# Designing a minibinder for Streptomyces GrpE

The target is the protein GrpE from Streptomyces.

Target sequence: MDGARTRSADEAERLLRERTADLQRVKAEYDNYRKRVRRDRMAVREIAVANVLTALLPVVDAVDRACAHEPPTPGLKDIADTLRTRLGSLGLQTFGEEGEPFDPACHEAVAHHAAPGARRLVCAEILHPGYRIGDRLLRPARVTVTGPP

Starting binder: GDDEELLKKINKKLEEILKILEKLEKLSDDVEKTAKLFEENSGDPEVNQDIPESFQESYEKMKKYMKKIIELIDEIAELLEKLQ

Predicted complex (target, then binder):
Amino acid sequence: MDGARTRSADEAERLLRERTADLQRVKAEYDNYRKRVRRDRMAVREIAVANVLTALLPVVDAVDRACAHEPPTPGLKDIADTLRTRLGSLGLQTFGEEGEPFDPACHEAVAHHAAPGARRLVCAEILHPGYRIGDRLLRPARVTVTGPP
Amino acid sequence: GDDEELLKKINKKLEEILKILEKLEKLSDDVEKTAKLFEENSGDPEVNQDIPESFQESYEKMKKYMKKIIELIDEIAELLEKLQ
Repeated sequence: MDGARTRSADEAERLLRERTADLQRVKAEYDNYRKRVRRDRMAVREIAVANVLTALLPVVDAVDRACAHEPPTPGLKDIADTLRTRLGSLGLQTFGEEGEPFDPACHEAVAHHAAPGARRLVCAEILHPGYRIGDRLLRPARVTVTGPP
Repeated sequence: GDDEELLKKINKKLEEILKILEKLEKLSDDVEKTAKLFEENSGDPEVNQDIPESFQESYEKMKKYMKKIIELIDEIAELLEKLQ
């Protein structure tokens, strides 16, 4: 009688451990599923933001042209600055300044001028700035370069 | 689904921005032409004294269009946040 109750308690403990492990496995599978779903939704948003910013680059170009004439009217520059702040909040980053080392991964050279004594290509004139979001290039900077013949 | 509808709304607002951009480009061209005439006549006080009125009308329209574009961008930013 006592030996049978002891073995029955041992079997009950084994079954409890087995069900506990099953529940832990199901929980882990559910947690992995949730992580995967969250990752996929973040990728969709990232692509949508990049596409929106790319579509808005002509607006940035038009605003730059409108503000290029001196003197700008009162308030026009403030509105242009507001636009740039909004786009920056979405992640838009500007690059392509005079004197930067030329990098064909993000600069597009339209002319090359020899400079005596130059050891490397640098961006001389910036025709259009470049834009990126994080590591993603949206538009290369269009530049002239100076450097060795 | 819901993401597809949000993307359609975003695209419609981008199309509205592009239409306003065309108007802004035409105004920018007109302002540039007027500015060139001002520079060519900078020594003539009678030509230069009315410049604020001509530029002011064009710049007020430009400001109006740019503010509308900013409003549409803010609406797009709200739609983008709903894609989570």

All structures and effects described here are predictions from a model, and none has been checked by experiment.

## Step 1: K63A

Problem: Lys63, in the binder's second helix, hydrogen-bonds to the backbone of the target's Pro74 and touches Gly75, Leu76 and Ile79. What happens with alanine there?

Solution: Predicted affinity increases greatly, and this becomes the parent sequence. Ala63 only grazes Leu76 and Ile79, and binder Met66 loses target Ala80. A long, charged side chain beside this greasy patch may cost more than its hydrogen bond repays.

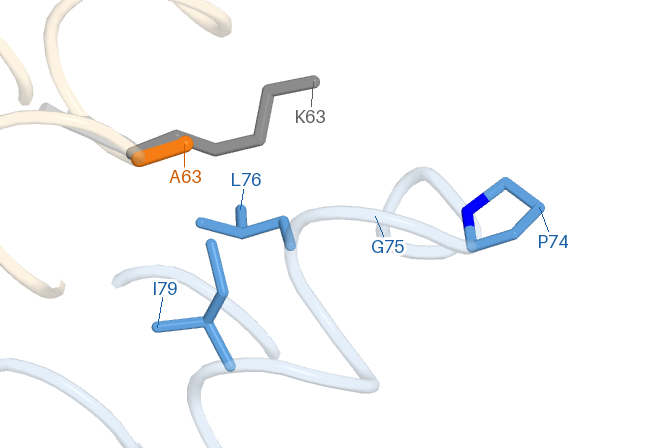
K63A beside target Pro74, Gly75, Leu76 and Ile79, with the old side chain gray, the new one orange and target residues blue. Only one of the repeated predictions is pictured each time, with dashes for its possible hydrogen bonds; the text goes by what most predictions agree on, which may be fewer bonds.

## Step 2: E25K

Problem: Glu25, in the binder's first helix, now only brushes target Ala62. Does its charge matter?

Solution: The variant is predicted to bind much worse, with no reliable placement. Glu25 paired with target Arg65 in the starting design, so lysine may be repelled there.

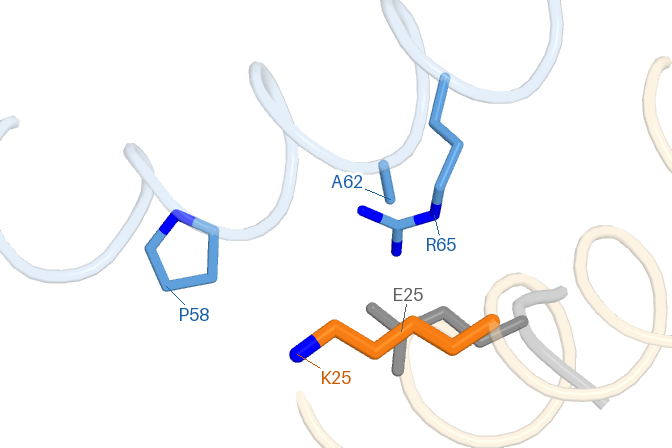
E25K with target Pro58, Ala62 and Arg65.

## Step 3: L80M

Problem: Leu80, late in the binder's second helix, rests against target Ala48 and Val49. How does methionine compare?

Solution: The calculation strongly disfavors it. Met80 keeps Val49 and reaches Val52 and Leu90, but leaves Ala48. Leucine's compact, branched shape probably fits better than a flexible chain.

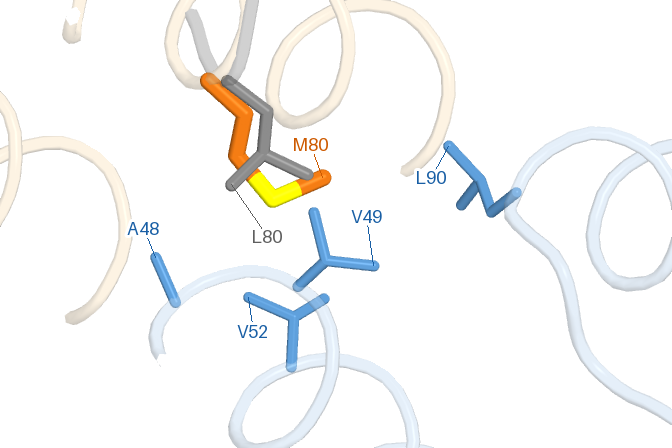
L80M with target Ala48, Val49, Val52 and Leu90.

## Step 4: M66A and L80G

Problem: In the binder's second helix, Met66 meets target Val63, Leu76 and Ile79, while Leu80 meets Ala48 and Val49. What follows from shrinking both?

Solution: The modelled interaction gets much weaker, and the binder sits differently, with Ala66 grazing target Val44 and Gly80 grazing Val59. Lost hydrophobic bulk is a likely cause, though the swaps cannot be separated.

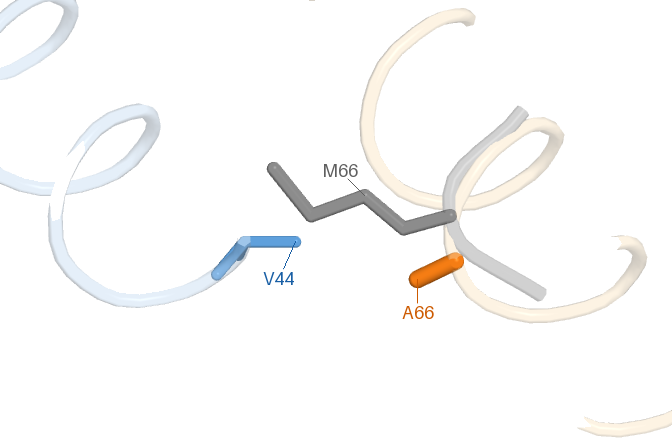
M66A with target Val44, the two binders superimposed.

## Step 5: Y59K

Problem: Tyr59, in the binder's second helix, lightly touches Glu70 and Thr73 in a target loop. How does lysine fare near that glutamate?

Solution: It scores far below the parent sequence, and the model cannot settle on a pose. The aromatic ring may support the loop in a way a flexible, charged chain cannot.

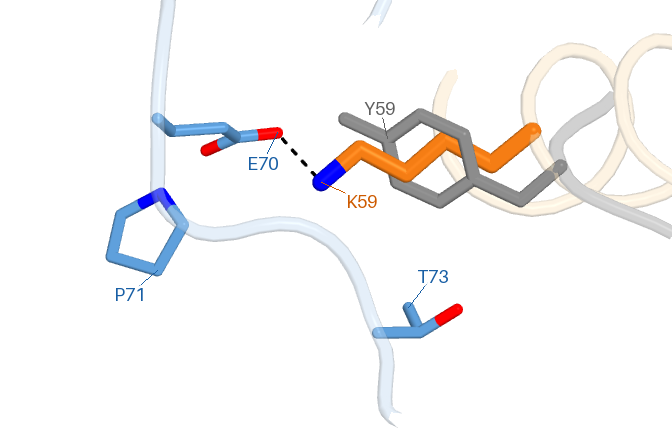
Y59K with target Glu70, Pro71 and Thr73.

## Step 6: Q84R

Problem: Gln84, the binder's last residue, lies against target Arg41. What does arginine do here?

Solution: Predicted affinity decreases. Arg84 makes a backbone hydrogen bond to Arg41, but adding positive charge near the target's arginines is probably unfavorable.

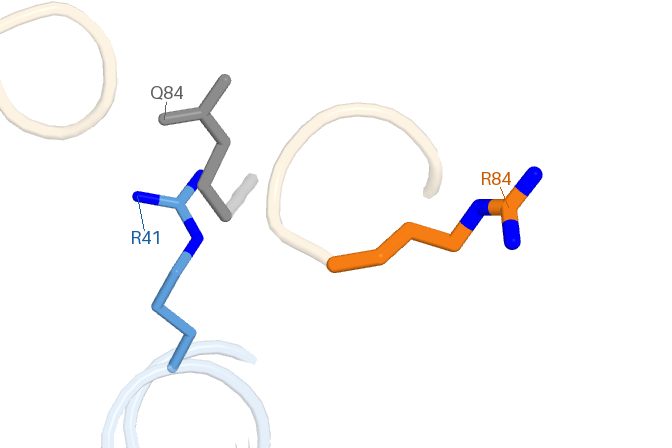
Q84R with target Arg41.

## Step 7: M66V and I70V

Problem: Binder Met66 contacts target Val63, Leu76 and Ile79, and Ile70, one turn along, contacts Ile79, Thr82 and Leu83. What is the effect of two valines?

Solution: The pair is strongly disfavored by the calculation, and its placement is uncertain. Shorter side chains may leave this hydrophobic surface underfilled, though either swap could be responsible.

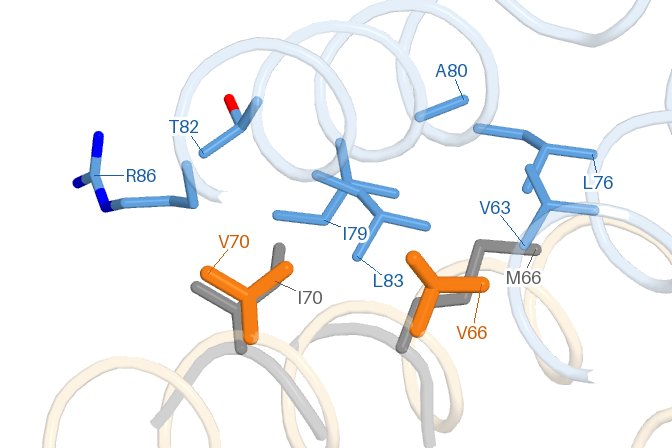
M66V and I70V with target Val63, Leu76, Ile79, Ala80, Thr82, Leu83 and Arg86.

## Step 8: M66Q

Problem: Glutamine is about the size of binder Met66. How does it suit the same target neighbors, Val63, Leu76 and Ile79?

Solution: This binder is predicted to bind far worse and has no dependable pose. Burying a polar amide among nonpolar side chains is probably costly, so size alone seems insufficient.

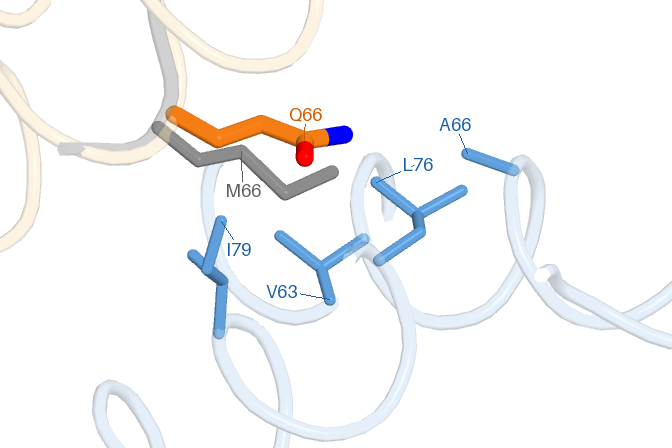
M66Q with target Val63, Ala66, Leu76 and Ile79, the two binders superimposed.

## Step 9: L21F and I76F

Problem: Leu21, in the binder's first helix, covers target Pro58 and Val59, and Ile76, in the second, touches Val52. What do two phenylalanines bring?

Solution: Predicted affinity decreases sharply, and no trustworthy pose emerges. One or both rings may be too bulky for closely fitted helices.

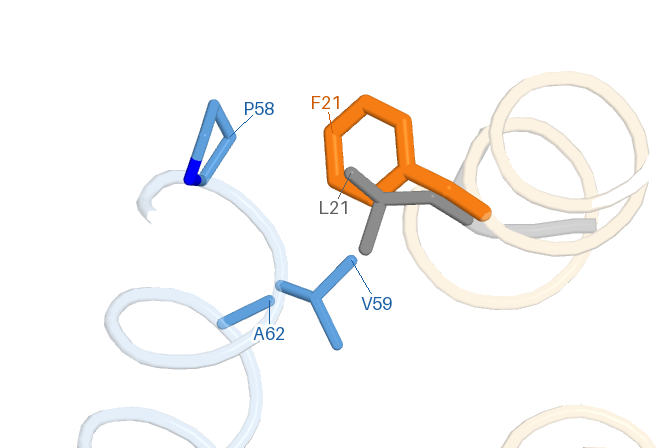
L21F with target Pro58, Val59 and Ala62, the two binders superimposed.

## Step 10: A63Y and I70D

Problem: Binder Ala63 skims target Leu76 and Ile79, while Ile70 sits against Ile79, Thr82 and Leu83. How do tyrosine and aspartate change things?

Solution: The variant scores far below the parent sequence, without a clear placement. Aspartate puts a charge on a hydrophobic surface and tyrosine restores bulk at position 63; either could hurt.

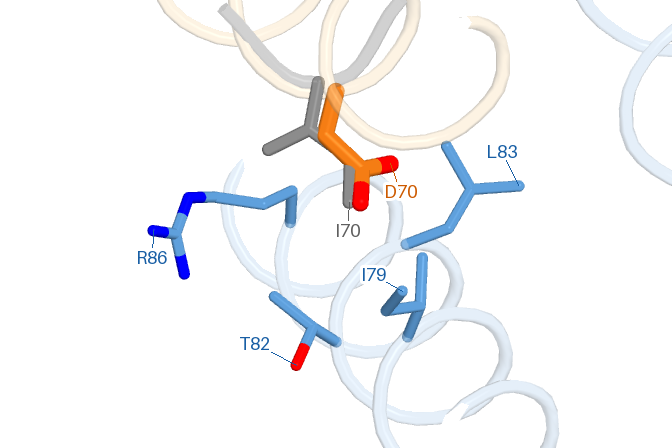
I70D with target Ile79, Thr82, Leu83 and Arg86, the two binders superimposed.

## Step 11: A63V and I69K

Problem: Binder Ala63 is just within reach of target Leu76 and Ile79, and Ile69, in the same helix, contacts Val59. Where do valine and lysine lead?

Solution: The modelled interaction becomes far weaker, leaving the pose unresolved. A partly buried lysine is a plausible cause, but this pair does not isolate it.

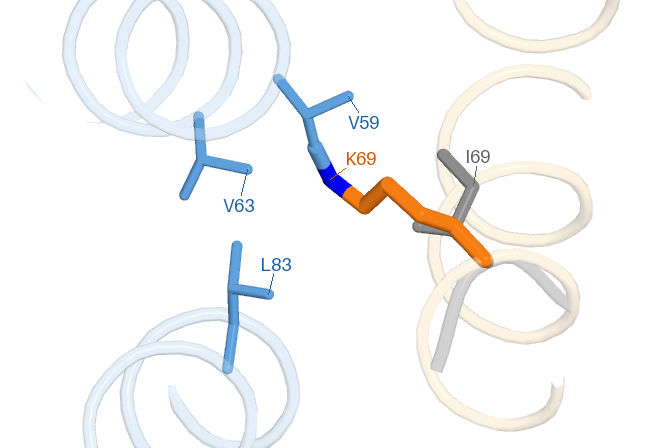
I69K with target Val59, Val63 and Leu83.

## Step 12: L83W

Problem: Leu83, in the binder's tail, touches target Arg45 and makes a backbone hydrogen bond to it. What difference does tryptophan make?

Solution: Predicted affinity is essentially unchanged, so the parent sequence stays. Trp83 spreads over target Val44, Arg45 and Ala48, with a backbone hydrogen bond to Arg41. Binder Leu80 gains one to Arg45 but loses Ala48, so gains and losses may cancel.

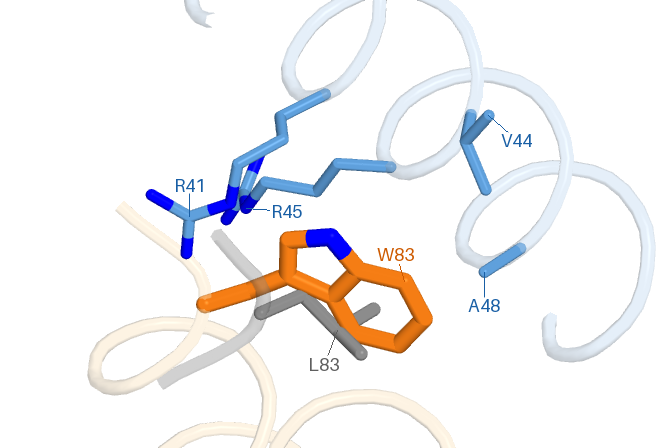
L83W with target Arg41, Val44, Arg45 and Ala48.

## Step 13: Q84L

Problem: The binder's terminal Gln84 leans on target Arg41. What if it becomes leucine?

Solution: The calculation disfavors this heavily. Leu84 moves to target Met42 and Arg45. Binder Met66 regains Ala80 and Leu80 adds a backbone hydrogen bond to Arg45, while binder Ile73 loses Leu87. This exposed end may prefer a neutral polar residue, but the contacts hardly explain so large a drop.

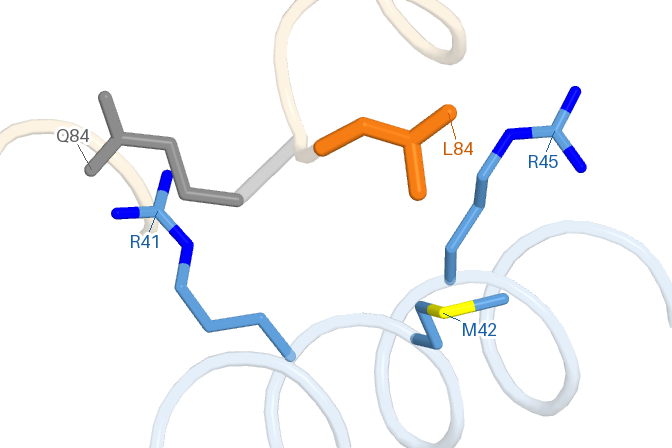
Q84L with target Arg41, Met42 and Arg45.

## Step 14: L7V and L14F

Problem: In the binder's first helix, Leu7 grazes target Ala48, and Leu14 nestles among Val52, Ala55 and Leu56. What happens when one shrinks and the other grows?

Solution: The design is predicted to bind much worse and cannot be placed with confidence. Crowding at position 14 is possible, though the valine may contribute too.

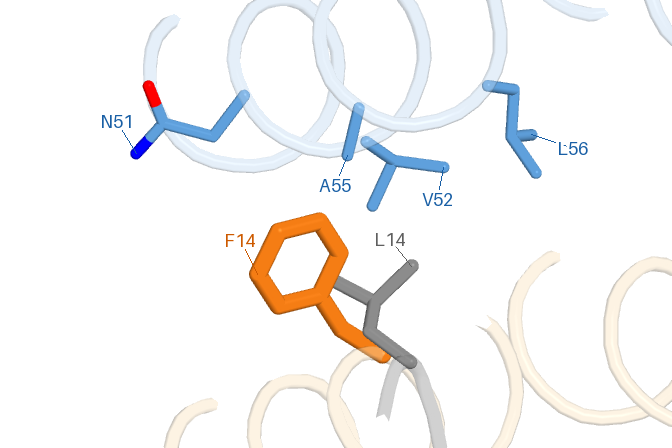
L14F with target Asn51, Val52, Ala55 and Leu56.

## Step 15: L7F

Problem: Binder Leu7 makes only slight contact with target Ala48. How does a larger ring perform?

Solution: It scores below the parent sequence. Phe7 lies against target Val44 and Ala48, and binder Gln84 gains contact with Arg45 and a backbone hydrogen bond to Arg41. These added contacts do not explain the decline.

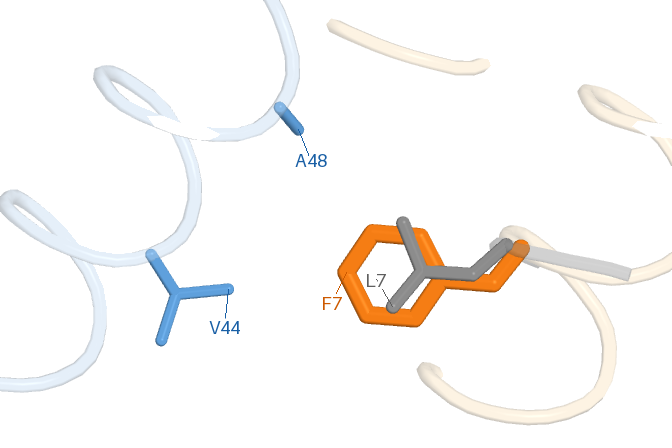
L7F with target Val44 and Ala48.

## Step 16: I69K

Problem: Binder Ile69 rests against target Val59. What does lysine do there on its own?

Solution: Predicted affinity decreases steeply, again with no settled pose. This swap alone could account for step 11, probably because it brings charge into a hydrophobic contact.

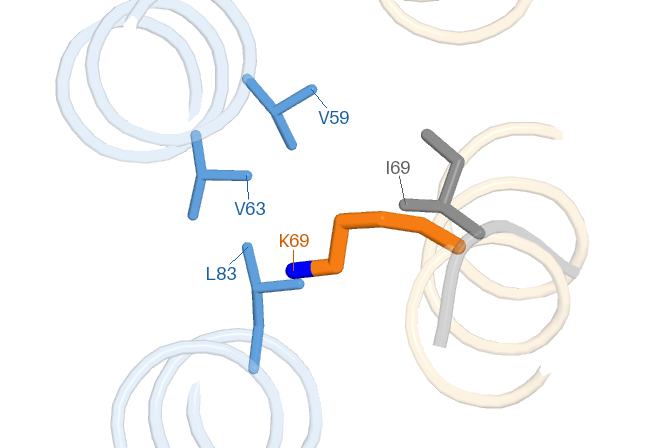
I69K with target Val59, Val63 and Leu83, the two binders superimposed.

## Step 17: A35S and F55L

Problem: Ala35, in the binder's first helix, brushes target Glu70, while Phe55, in the second, has no persistent target contact. What comes of serine and leucine?

Solution: The pair is predicted to bind better and becomes the parent sequence. Neither new residue touches the target consistently, so contacts do not explain the gain. The binder's own packing may change, but neither swap can be credited alone.

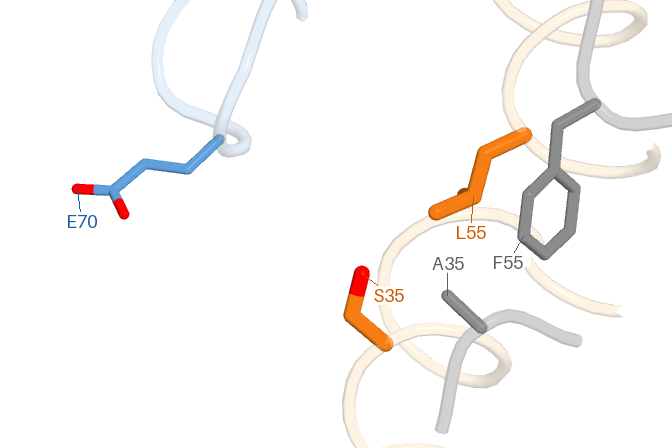
A35S and F55L with target Glu70.

## Step 18: E32I and Y59K

Problem: Glu32, in the binder's first helix, forms a salt bridge with target Arg65 and touches His69. Binder Tyr59 now lies against Thr73 and Leu76. How do isoleucine and lysine compare?

Solution: The modelled interaction gets weaker. Ile32 keeps His69 but loses the salt bridge, while Lys59 keeps Thr73, leaves Leu76 and forms a salt bridge with Glu70. Binder Ser35 also hydrogen-bonds to Glu70, and binder Ile70 gains Ile79. The new contacts apparently do not repay the lost ones.

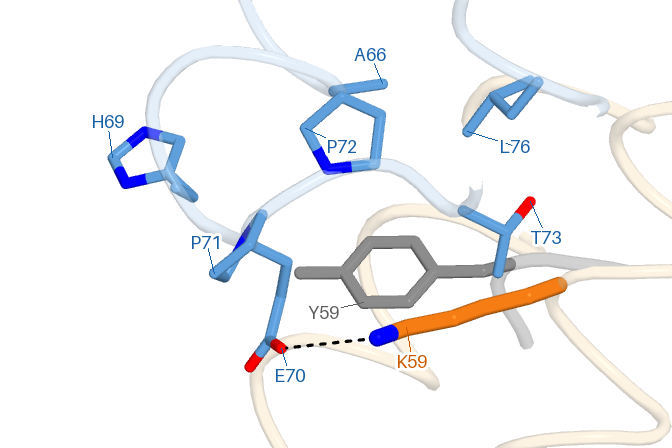
Y59K with target Ala66, His69, Glu70, Pro71, Pro72, Thr73 and Leu76.

## Step 19: S28A and Y59K

Problem: Ser28, in the binder's first helix, skims target Ala62, Arg65, Ala66 and His69, and binder Tyr59 contacts Thr73 and Leu76. What results from alanine and lysine?

Solution: The variant scores far below the parent sequence. Ala28 has no lasting target contact, and Lys59 keeps only Thr73. Binder Ile70 gains Ile79, but binder Met62, Lys67 and Ile73 lose Leu76, Ile79 and Leu87 respectively. Losing the tyrosine probably contributes, as in step 5, though S28A is not tested alone.

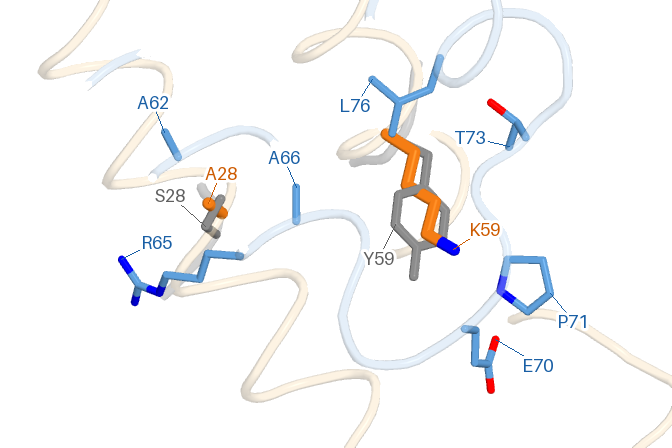
Y59K and S28A with target Ala62, Arg65, Ala66, Glu70, Pro71, Thr73 and Leu76.

## The resulting design

The best design carries K63A, A35S and F55L. It is predicted to bind far better than the starting binder, and its modelled interface is confident.

Final sequence: GDDEELLKKINKKLEEILKILEKLEKLSDDVEKTSKLFEENSGDPEVNQDIPESLQESYEKMAKYMKKIIELIDEIAELLEKLQ

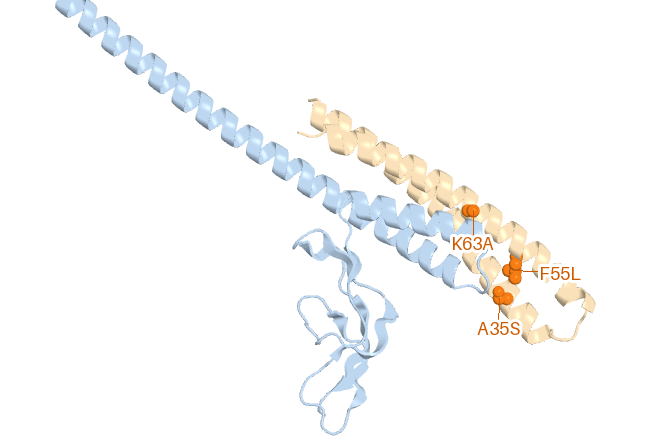
The whole final complex, with the target pale blue, the binder pale orange and side chains that differ from the start as orange spheres.

## What GrpE wants from a binder

The predictions favor two helices presenting medium-sized hydrophobic side chains to the target's helices. Binder Leu14, Ile17, Leu21, Ile69, Ile73, Ile76 and Leu80 cover the surface running from target Ala48 to Val59, while binder Met62, Met66 and Ile70 extend the cover to target Val63, Ala66, Leu76, Ile79 and Leu83. Single swaps most directly support methionine at 66, isoleucine at 69 and leucine at 80.

Around this core, the calculation prefers a small alanine at binder position 63, tyrosine at 59 beside the target loop, and glutamine at 84. Acidic residues suit the target's arginines: binder Asp29 and Glu32 pair with Arg65, Asp74 pairs with Arg86, and glutamate is favored over lysine at 25. Serine at 35 and leucine at 55 are favored as a pair, and position 83 accepts leucine or tryptophan.

The predictions argue against polar or charged residues in the core and positive charge near the target's arginines. Paired swaps also caution against shrinking core side chains or replacing them with rings. Extra contacts alone are a poor guide to predicted affinity.